# Antibody variants against large ribosomal subunit protein bL21c

The target is large ribosomal subunit protein bL21c: MLYAIIEADGKQMWIEPGKYYDVNYIPGEPGDYIQFNKVLVLRQENDIYVGKPCIQSIIIKAKILKHLKSKKITVFKIKPKKNSRKKQGHRQKLTRLLIEEFYNQI

The starting antibody Fv, numbered sequentially along each chain, is: VH: QVQLVQSGAEVKKPGSSVKVSCKASGYTYTDSFMSWVRQAPGQGLEYLGYIYFSNDYANYNDKFKGRVTITADKSTSTAYMELSSLRSEDTAVYYCARPKGPFLGSGLAVWGQGTMVTVSS VL: DVVMTQSPLSLPVTLGQPASISCRSSQSLLDSNGNNWLYWFQQRPGQSPRRLIYKASNRDSGVPDRFSGSGSGTDFTLKISRVEAEDVGVYYCMQHFPTPATFGQGTKLEIK

This is the structural model for those sequences.
């Protein structure tokens, strides 16, 4: 079993090589590579490595697949005037990443 | 110490396929990573792709996508590279290679001895 | 794909003299942690490639200290301070960020 737990935008994510994940928008073009260097946990077989707080020797290589928006959600705005409630549609910008490689920098 | 031992030389006709094996020994982990690289006679090195043994995720150089298949058998610590629809241009020495240590990735620190594949009529 | 360009492609050197091989990438290999994803390999005649240098400047164990790597971003250099007879072979630079890994054309080192 091979997986890592990374921190991105203050959230922890379970990732595995060859799987894709939707994260908050990251500038770049489809096909561009990015890295994650806030690796909190790495598991390989029966060995578990835990960072303090991060494992410094590991880089996660990911590829931007596309940009998209989340499902529309309704946001209520309550204005200072009483009895005023306004619905707004909101769709968060997301980036779909393919996790390709876990690199040991040593 | 980690060693990578590859299968023997092969002579193939155009249009056929070849499957090269790479057995690893001295590994601490069965969850491994293996890359494949080739070298045509008198030419440079060309990357084919890689595989993670943990979940059989393979990624290929687009140049070879559709003709190359990389597989692995964790129980025997063996990776395989199969190249189909062989052409004379596929005549090369084929190498397996991997990084050092328990984590999987780039670097190609350990190499097999190479497998000569000759494609001729 | 990232293009790796080596120079010279042929390098005749007098025994005991220094040698220098240049490698240039079509895009920066420097990451946000200050690491360069650049590797150097030696291939002696009739042998498999052997890694000499990882992360642009770090020598693998068992590699003689006459080999050194330097450079950052797009321009990298492998130096041999004093060439010995055993150094004959072809030298390759390689990047592996992103996939696919790509290699320079090779530099053939020969003794004059």
């Amino acid at each position: 079993m091979l997986y890592a737990i990374i921190e991105a935008d203050g959230k922890q994510m379970w990732i595995e090589p060859g799987k894709y994940y939707d994260v908050n928008y990251i500038p770049g073009e489809p096909g561009d590579y990015i890295q994650f260097n806030k690796v909190l946990v790495l598991r390989q077989e029966n060995d578990i490595y835990v960072g303090k707080p991060c494992i410094q020797s590991i880089i996660i290589k990911a590829k931007i697949l596309k940009h998209l928006k989340s499902k529309k959600i309704t946001v209520f705005k309550i204005k200072p005037k009483k009895n005023s409630r306004k619905k707004q549609g909101h769709r968060q910008k997301l980036t779909r990443l393919l996790i390709e490689e876990f690199y040991n920098q040593i | 110490q980690v060693q990578l031992v590859q299968s023997g030389a092969e002579v193939k006709k155009p249009g056929s396929s070849v499957k090269v094996s790479c057995k690893a020994s001295g590994y601490t982990y069965t969850d491994s990573f293996m890359s494949w690289v080739r070298q045509a006679p008198g030419q440079g090195l060309e990357y084919l792709g890689y595989i993670y043994f943990s979940n059989d995720y393979a990624n290929y150089n687009d140049k070879f996508k559709g003709r190359v298949t990389i597989t692995a058998d964790k129980s025997t610590s063996t990776a395989y590279m199969e190249l189909s629809s062989l052409r004379s241009e596929d005549t090369a020495v084929y190498y397996c290679a991997r990084p050092k240590g328990p984590f999987l990735g780039s670097g190609l620190a350990v190499w097999g001895q190479g497998t000569m594949v000759t494609v001729s009529s | 794909d990232v293009v790796m360009t080596q120079s010279p492609l042929s390098l005749p050197v007098t025994l005991g003299q220094p040698a220098s091989i240049s490698c240039r990438s079509s895009q920066s290999l420097l990451d946000s942690n200050g690491n360069n994803w650049l590797y150097w390999f030696q291939q002696r005649p009739g042998q498999s490639p052997r890694r000499l240098i990882y992360k642009a400047s770090n020598r693998d164990s068992g590699v003689p200290d006459r080999f050194s790597g330097s450079g950052s971003g797009t321009d990298f250099t492998l130096k041999i301070s004093r060439v010995e007879a055993e150094d004959v072979g072809v030298y390759y630079c390689m990047q592996h960020f992103p996939t696919p890994a790509t290699f320079g054309q090779g530099t053939k080192l020969e003794i004059k």

Every structure and binding effect here is computed rather than measured.

## Heavy Y57H and S106R

Q: Would heavy Y57H with S106R tighten or loosen the grip on the target?

A: Loosen it greatly, the prediction says. In the starting design, heavy Tyr57 rests against target Pro17, Gly18 and Glu100, while heavy Ser106 has no steady partner. The variant cannot be placed reliably on the target. A smaller ring may cover that patch poorly, or arginine may crowd the interface, but the effects cannot be separated.

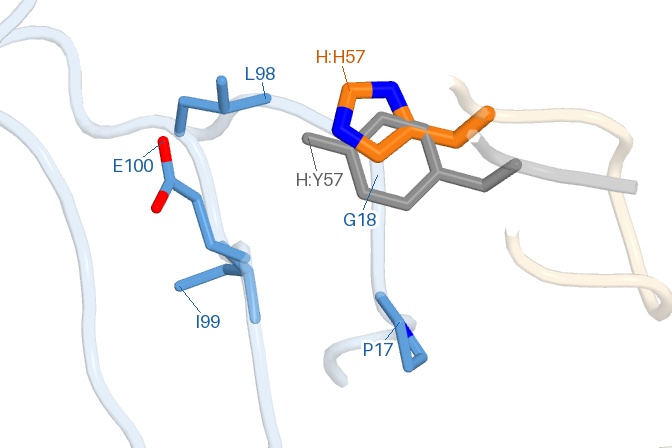
Heavy Y57H near target Pro17, Gly18 and Glu100, with the old side chain gray, the new one orange and target residues blue. Only one of the repeated predictions is pictured each time, with dashes for its possible hydrogen bonds; only those that persist from model to model count as bonds in the text.

## Heavy Y50R and F103V

Q: Is the effect of heavy Y50R with F103V on affinity positive, negative, or null?

A: Strongly negative, as modelled. Heavy Tyr50 hydrogen-bonds to the backbone of target Glu100 and lies against Glu101. Heavy Phe103 nestles among target Leu42, Tyr49, Ile58 and Asn104. No dependable complex emerges for the variant, perhaps because aromatic packing is lost at either site or both.

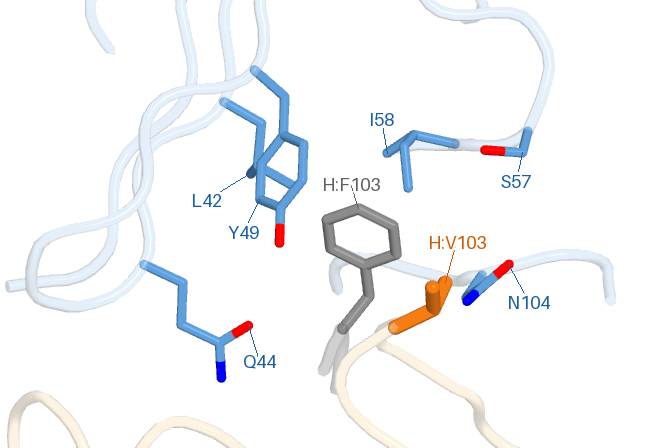
Heavy F103V, overlaid on the earlier design's pose, near target Leu42, Tyr49, Ile58 and Asn104.

## Heavy Y52D

Q: Is the heavy Y52D variant worth pursuing for binding?

A: No, it is predicted to bind far worse. Heavy Tyr52, in CDR-H2, contacts target Leu2, Pro17 and Glu101 and hydrogen-bonds to the backbone of Phe102. The variant's placement is uncertain, but aspartate probably gives up that packing while bringing a negative charge toward target Glu101.

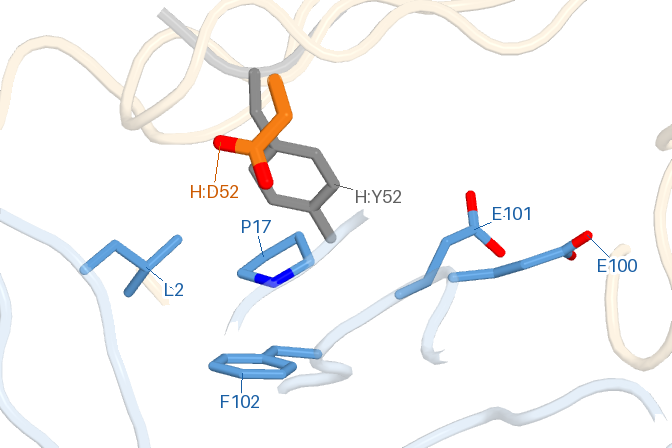
Heavy Y52D, overlaid on the earlier design's pose, near target Leu2, Pro17, Glu101 and Phe102.

## Heavy S54D

Q: Would heavy S54D tighten or loosen the hold on the target?

A: Loosen it sharply, by prediction. Heavy Ser54 only grazes target Leu2, and the variant has no trustworthy bound structure, so the contacts do not explain so large a drop. An added charge may be costly beside a nonpolar side chain.

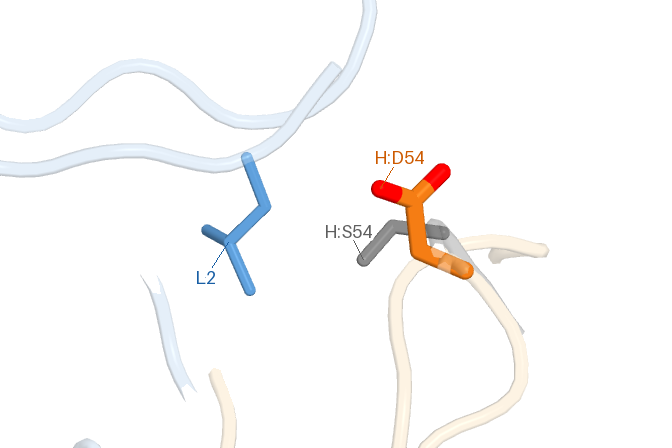
Heavy S54D beside target Leu2.

## Heavy Y29F and Y52R

Q: Do heavy Y29F and Y52R have a positive, negative, or null effect on affinity?

A: A negative one is predicted. Heavy Tyr29 lies along target Gln44, Glu45 and Asp47 and hydrogen-bonds to Asp47 and Tyr49. Phenylalanine keeps the ring but lacks the bonding hydroxyl, while arginine at heavy 52 replaces the ring facing target Leu2 and Pro17. Either could hurt, and the new contacts are unresolved.

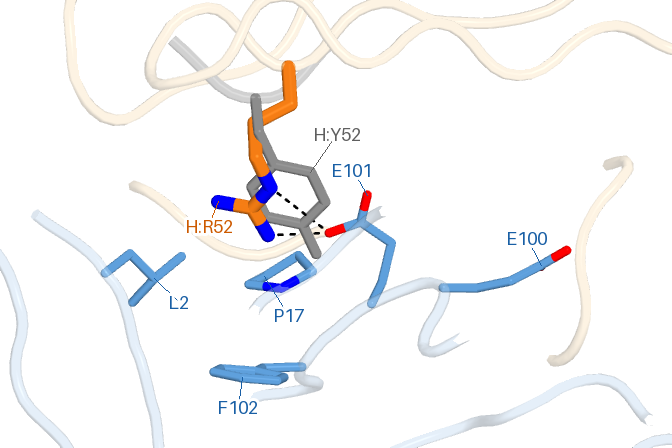
Heavy Y52R among target Leu2, Pro17, Glu101 and Phe102.

## Heavy G105Y

Q: Is heavy G105Y worth pursuing for binding?

A: No, its computed binding is much weaker. Heavy Gly105, in CDR-H3, just brushes target Phe102 and Tyr103. With tyrosine there, the antibody finds no convincing position. The loop may need glycine's small size or backbone freedom to approach this target strand.

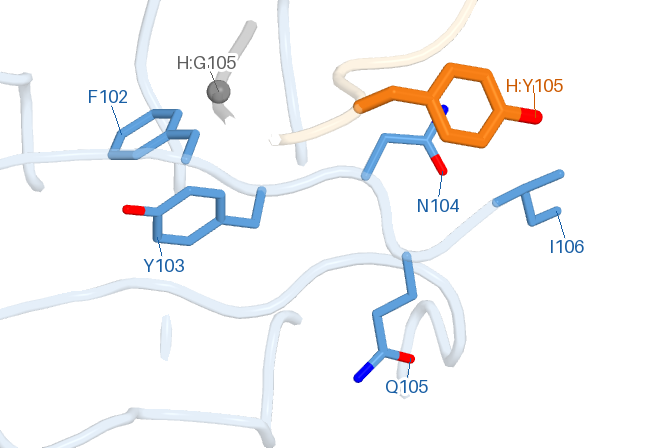
Heavy G105Y, overlaid on the earlier design's pose, along target Phe102 through Ile106.

## Heavy Y29N and N55F

Q: Would heavy Y29N with N55F tighten or loosen the grip?

A: Loosen it considerably, in the model. Asparagine at heavy 29 is probably too short to reproduce tyrosine's bonds to target Asp47 and Tyr49. Phenylalanine's side chain cannot make the hydrogen bond that heavy Asn55 offers the backbone of target Pro17. The variant's pose is unsettled, and neither substitution can be singled out.

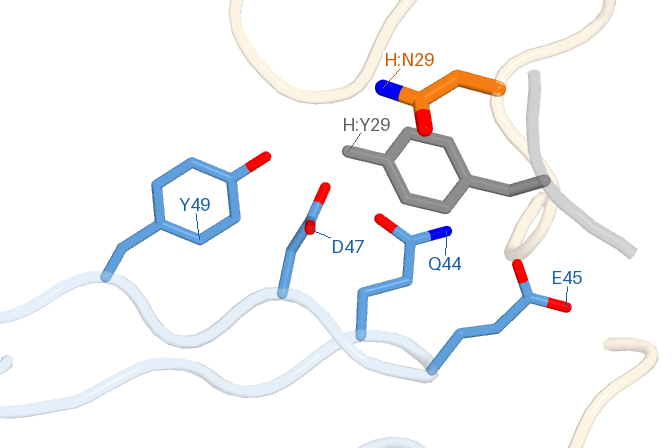
Heavy Y29N, overlaid on the earlier design's pose, near target Gln44, Glu45, Asp47 and Tyr49.

## Light H96N and T99W

Q: Is the effect of light H96N with T99W on affinity positive, negative, or null?

A: Negative by a wide predicted margin. Light His96 and Thr99, in CDR-L3, each hydrogen-bond to target Glu101. Asparagine may fall short of it and tryptophan may be too bulky, though no reliable structure is available to check either idea.

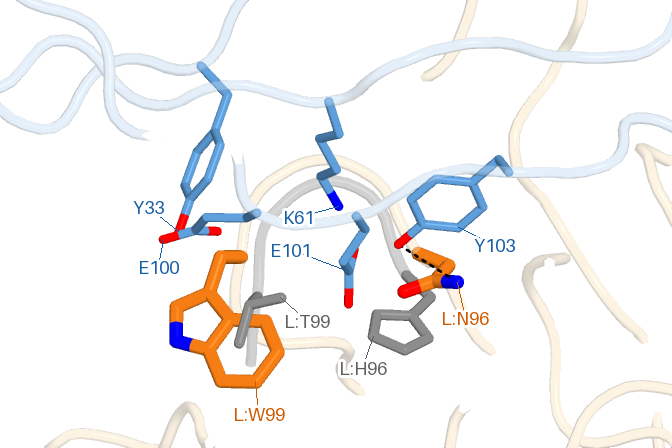
Light H96N and T99W near target Tyr33, Lys61, Glu100, Glu101 and Tyr103.

## Heavy Y50R and Y52W

Q: Is the variant with heavy Y50R and Y52W worth pursuing for binding?

A: No, it is expected to bind far worse. Both tyrosines touch target Glu101 and hydrogen-bond to the neighbouring backbone. Arginine offers a complementary charge and tryptophan stays aromatic, yet no clear binding arrangement results. Shape and hydroxyl placement may matter more here than general chemical resemblance.

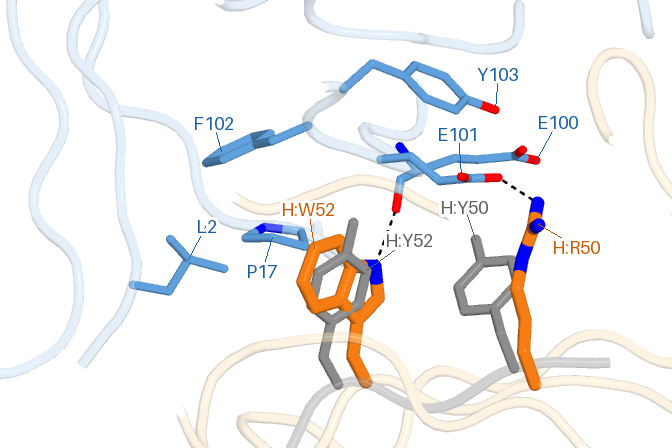
Heavy Y50R and Y52W near target Leu2, Pro17 and Glu100 through Tyr103.

## Light T99S

Q: Would light T99S tighten or loosen the grip on the target?

A: Tighten it, according to the prediction. Light Thr99 hydrogen-bonds to target Glu101, whereas serine bonds to target Lys61 and Glu100 and sits against Tyr33. Heavy Leu104 also gains contact with target Phe102. Dropping a methyl group while keeping the hydroxyl may let the loop settle more comfortably. This variant replaces the start as the running best.

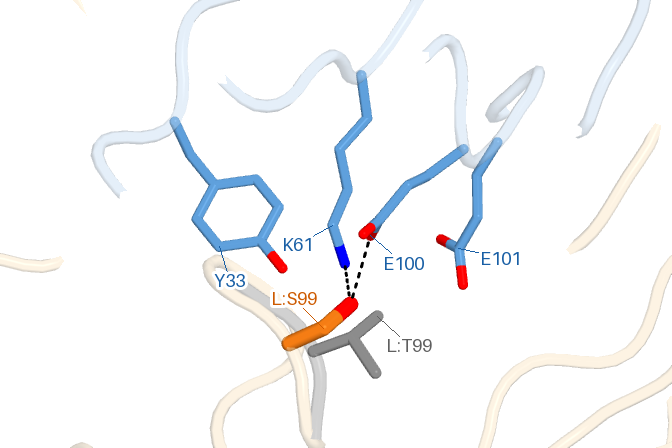
Light T99S among target Tyr33, Lys61, Glu100 and Glu101.

## Heavy D31S and P102R

Q: Do heavy D31S and P102R have a positive, negative, or null effect on affinity?

A: Positive, as computed. Heavy Arg102 keeps proline's backbone hydrogen bond to target Gln44, adding a salt bridge to Asp47 and a hydrogen bond to Tyr49. Heavy Ser31 leans on target Gln44, giving up aspartate's bonds to target Met1 and Glu45 but removing a like charge near Glu45.

Elsewhere, heavy Tyr29 and Thr30 lose some contacts, while heavy Phe103 reaches target Ile106 and the CDR-H3 backbone gains bonds to target Glu101 and Asn104. Better charge matching may explain the gain, though neither substitution is tested alone. Both join the running best.

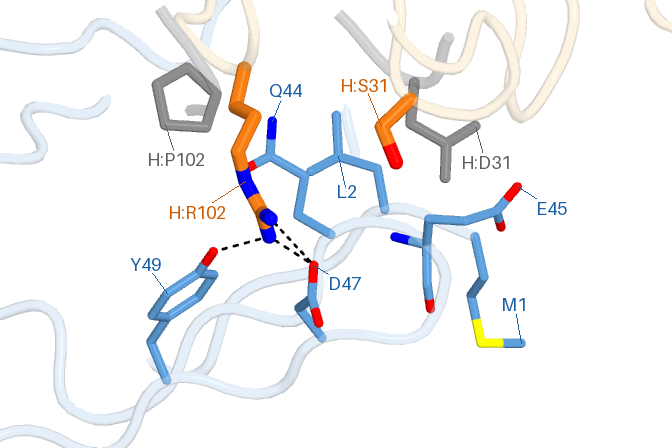
Heavy D31S and P102R near target Met1, Gln44, Glu45, Asp47 and Tyr49.

## Light F97L

Q: Is the light F97L variant worth pursuing for binding?

A: No, its predicted binding is weaker. Light Phe97 spreads across target Tyr33, Ile34, Gln35 and Lys61, whereas leucine makes only a backbone hydrogen bond to Lys61. Light Tyr39 gains a bond to target Tyr103, but other contacts go, including light Trp37 against target Ile59. This surface seems to suit a broad, flat ring.

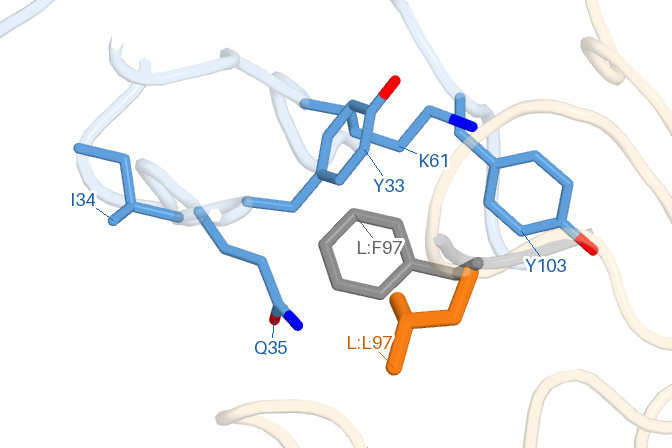
Light F97L near target Tyr33, Ile34, Gln35 and Lys61.

## Heavy Y57M

Q: Would heavy Y57M tighten or loosen the hold on the target?

A: Loosen it a great deal, as modelled. The ring covering target Pro17, Gly18 and Glu100 gives way to a flexible chain, and the variant cannot be positioned with any certainty. Aromatic rings often stack well on proline, and methionine probably cannot match that fit.

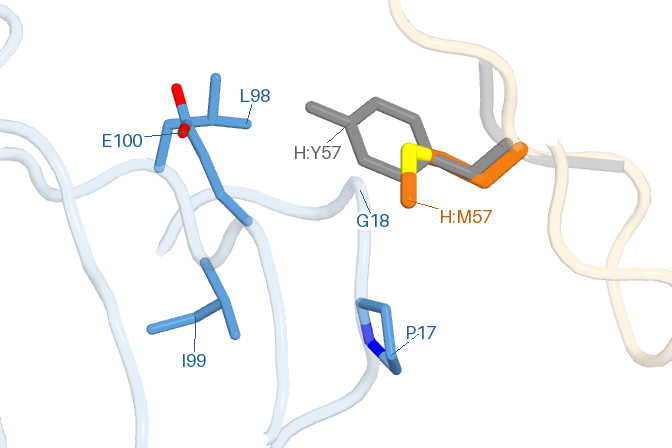
Heavy Y57M near target Pro17, Gly18 and Glu100.

## Heavy S31D and S106T

Q: Is the effect of heavy S31D with S106T on affinity positive, negative, or null?

A: Positive, by prediction. Where serine only leans on target Gln44, the restored heavy Asp31 hydrogen-bonds to target Met1, Gln44 and Glu45 and touches Leu2. Heavy Tyr29 and Thr30 regain contacts with target Glu45 too. This network may offset the like charge nearby.

Heavy Thr106 keeps serine's side-chain and backbone bonds to target Glu101. Its contacts show no clear advantage, but credit cannot be divided between the substitutions. Both enter the running best, alongside heavy Arg102 and light Ser99.

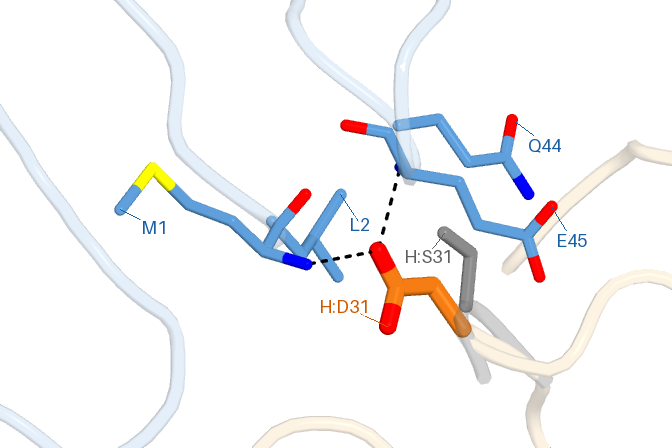
Heavy S31D among target Met1, Leu2, Gln44 and Glu45.

## Heavy R102P and light S99T

Q: Is the variant with heavy R102P and light S99T worth pursuing for binding?

A: No, it is predicted to bind far worse. In the running best, heavy Arg102 hydrogen-bonds to target Gln44 and Tyr49, which proline merely skims. Heavy Phe103 shifts from target Gln105 and Ile106 to Leu42 and Tyr49, and heavy Tyr50 loses its bond to target Glu100. Light Thr99 keeps serine's bonds to target Lys61 and Glu100 but loses contact with Tyr33. Either reversion could contribute.

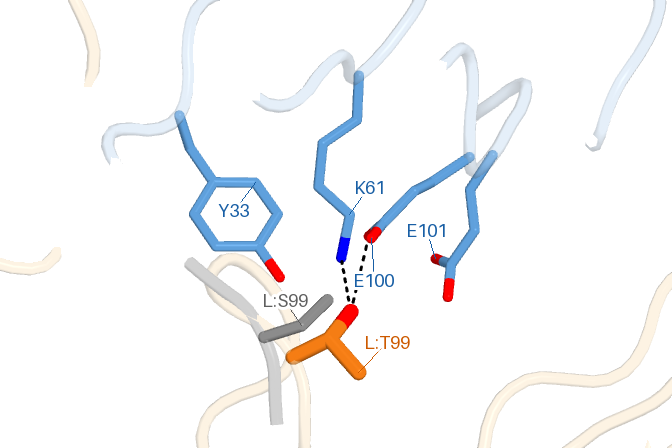
Light S99T among target Tyr33, Lys61, Glu100 and Glu101.

## Heavy G105H and light Y39N

Q: Would heavy G105H with light Y39N tighten or loosen the grip?

A: Loosen it severely, in the prediction. Heavy His105 keeps glycine's backbone bond to target Phe102 and adds contacts with Glu101 and Tyr103. However, heavy Leu104 and Thr106 lose backbone bonds to target Asn104 and Glu101, respectively, and light Asn39 lacks tyrosine's bond to target Tyr103. Bulk at heavy 105 may distort the loop, in keeping with G105Y, although the light substitution could share the blame.

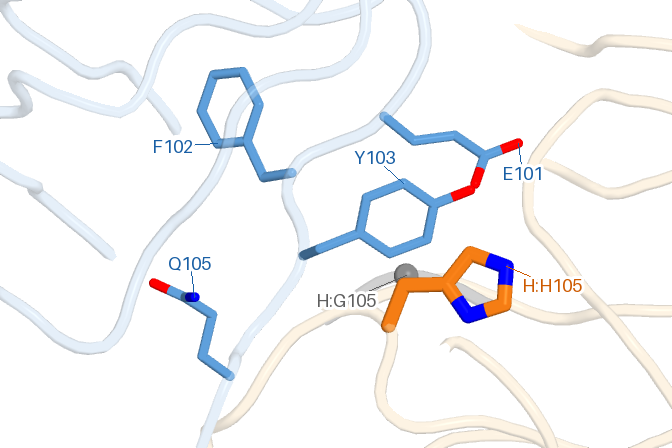
Heavy G105H near target Glu101, Phe102, Tyr103 and Gln105.

## The overall best

The best design carries heavy P102R, heavy S106T and light T99S. It is predicted to bind far better than the start, with a confidently modelled interface.

Its sequence is: VH: QVQLVQSGAEVKKPGSSVKVSCKASGYTYTDSFMSWVRQAPGQGLEYLGYIYFSNDYANYNDKFKGRVTITADKSTSTAYMELSSLRSEDTAVYYCARPKGRFLGTGLAVWGQGTMVTVSS VL: DVVMTQSPLSLPVTLGQPASISCRSSQSLLDSNGNNWLYWFQQRPGQSPRRLIYKASNRDSGVPDRFSGSGSGTDFTLKISRVEAEDVGVYYCMQHFPSPATFGQGTKLEIK

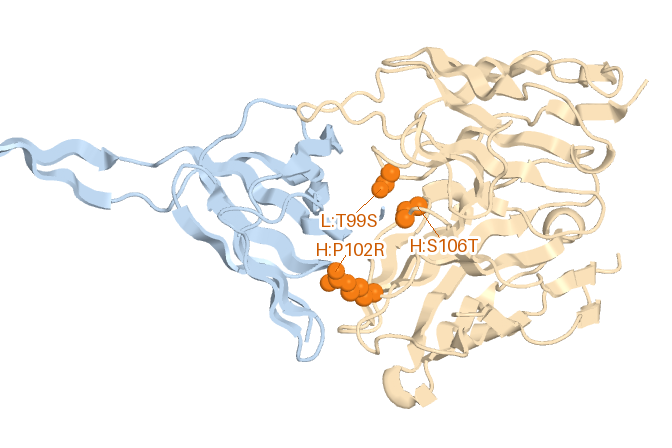
The whole final complex, with the target pale blue, the binder pale orange and side chains that differ from the start as orange spheres.

## What this target wants from a binder

The predictions favor a CDR-H3 whose backbone bonds to target Glu101, Phe102 and Asn104, with nonpolar heavy Phe103 and Leu104 and a compact Gly105. The best combination also has heavy Arg102 reaching target Tyr49, heavy Thr106 offering a hydroxyl to target Glu101, and heavy Asp31 bonding to the target backbone at Met1 and Glu45, though none of these three is tested alone.

Around that core, they favor aromatic rings: heavy Tyr50, Tyr52 and Tyr57 over the patch around target Pro17, Glu100 and Glu101, and light Phe97 across target Tyr33 through Gln35. At light 99, they prefer a small serine beside target Lys61 and Glu100.

They disfavor replacing those rings, adding bulk at heavy 105, and placing aspartate at heavy 52 or 54. Although the site has several acidic residues, positive charge alone does not appear sufficient, since every variant with arginine at heavy 50, 52 or 106 is predicted to bind worse, albeit always alongside another substitution.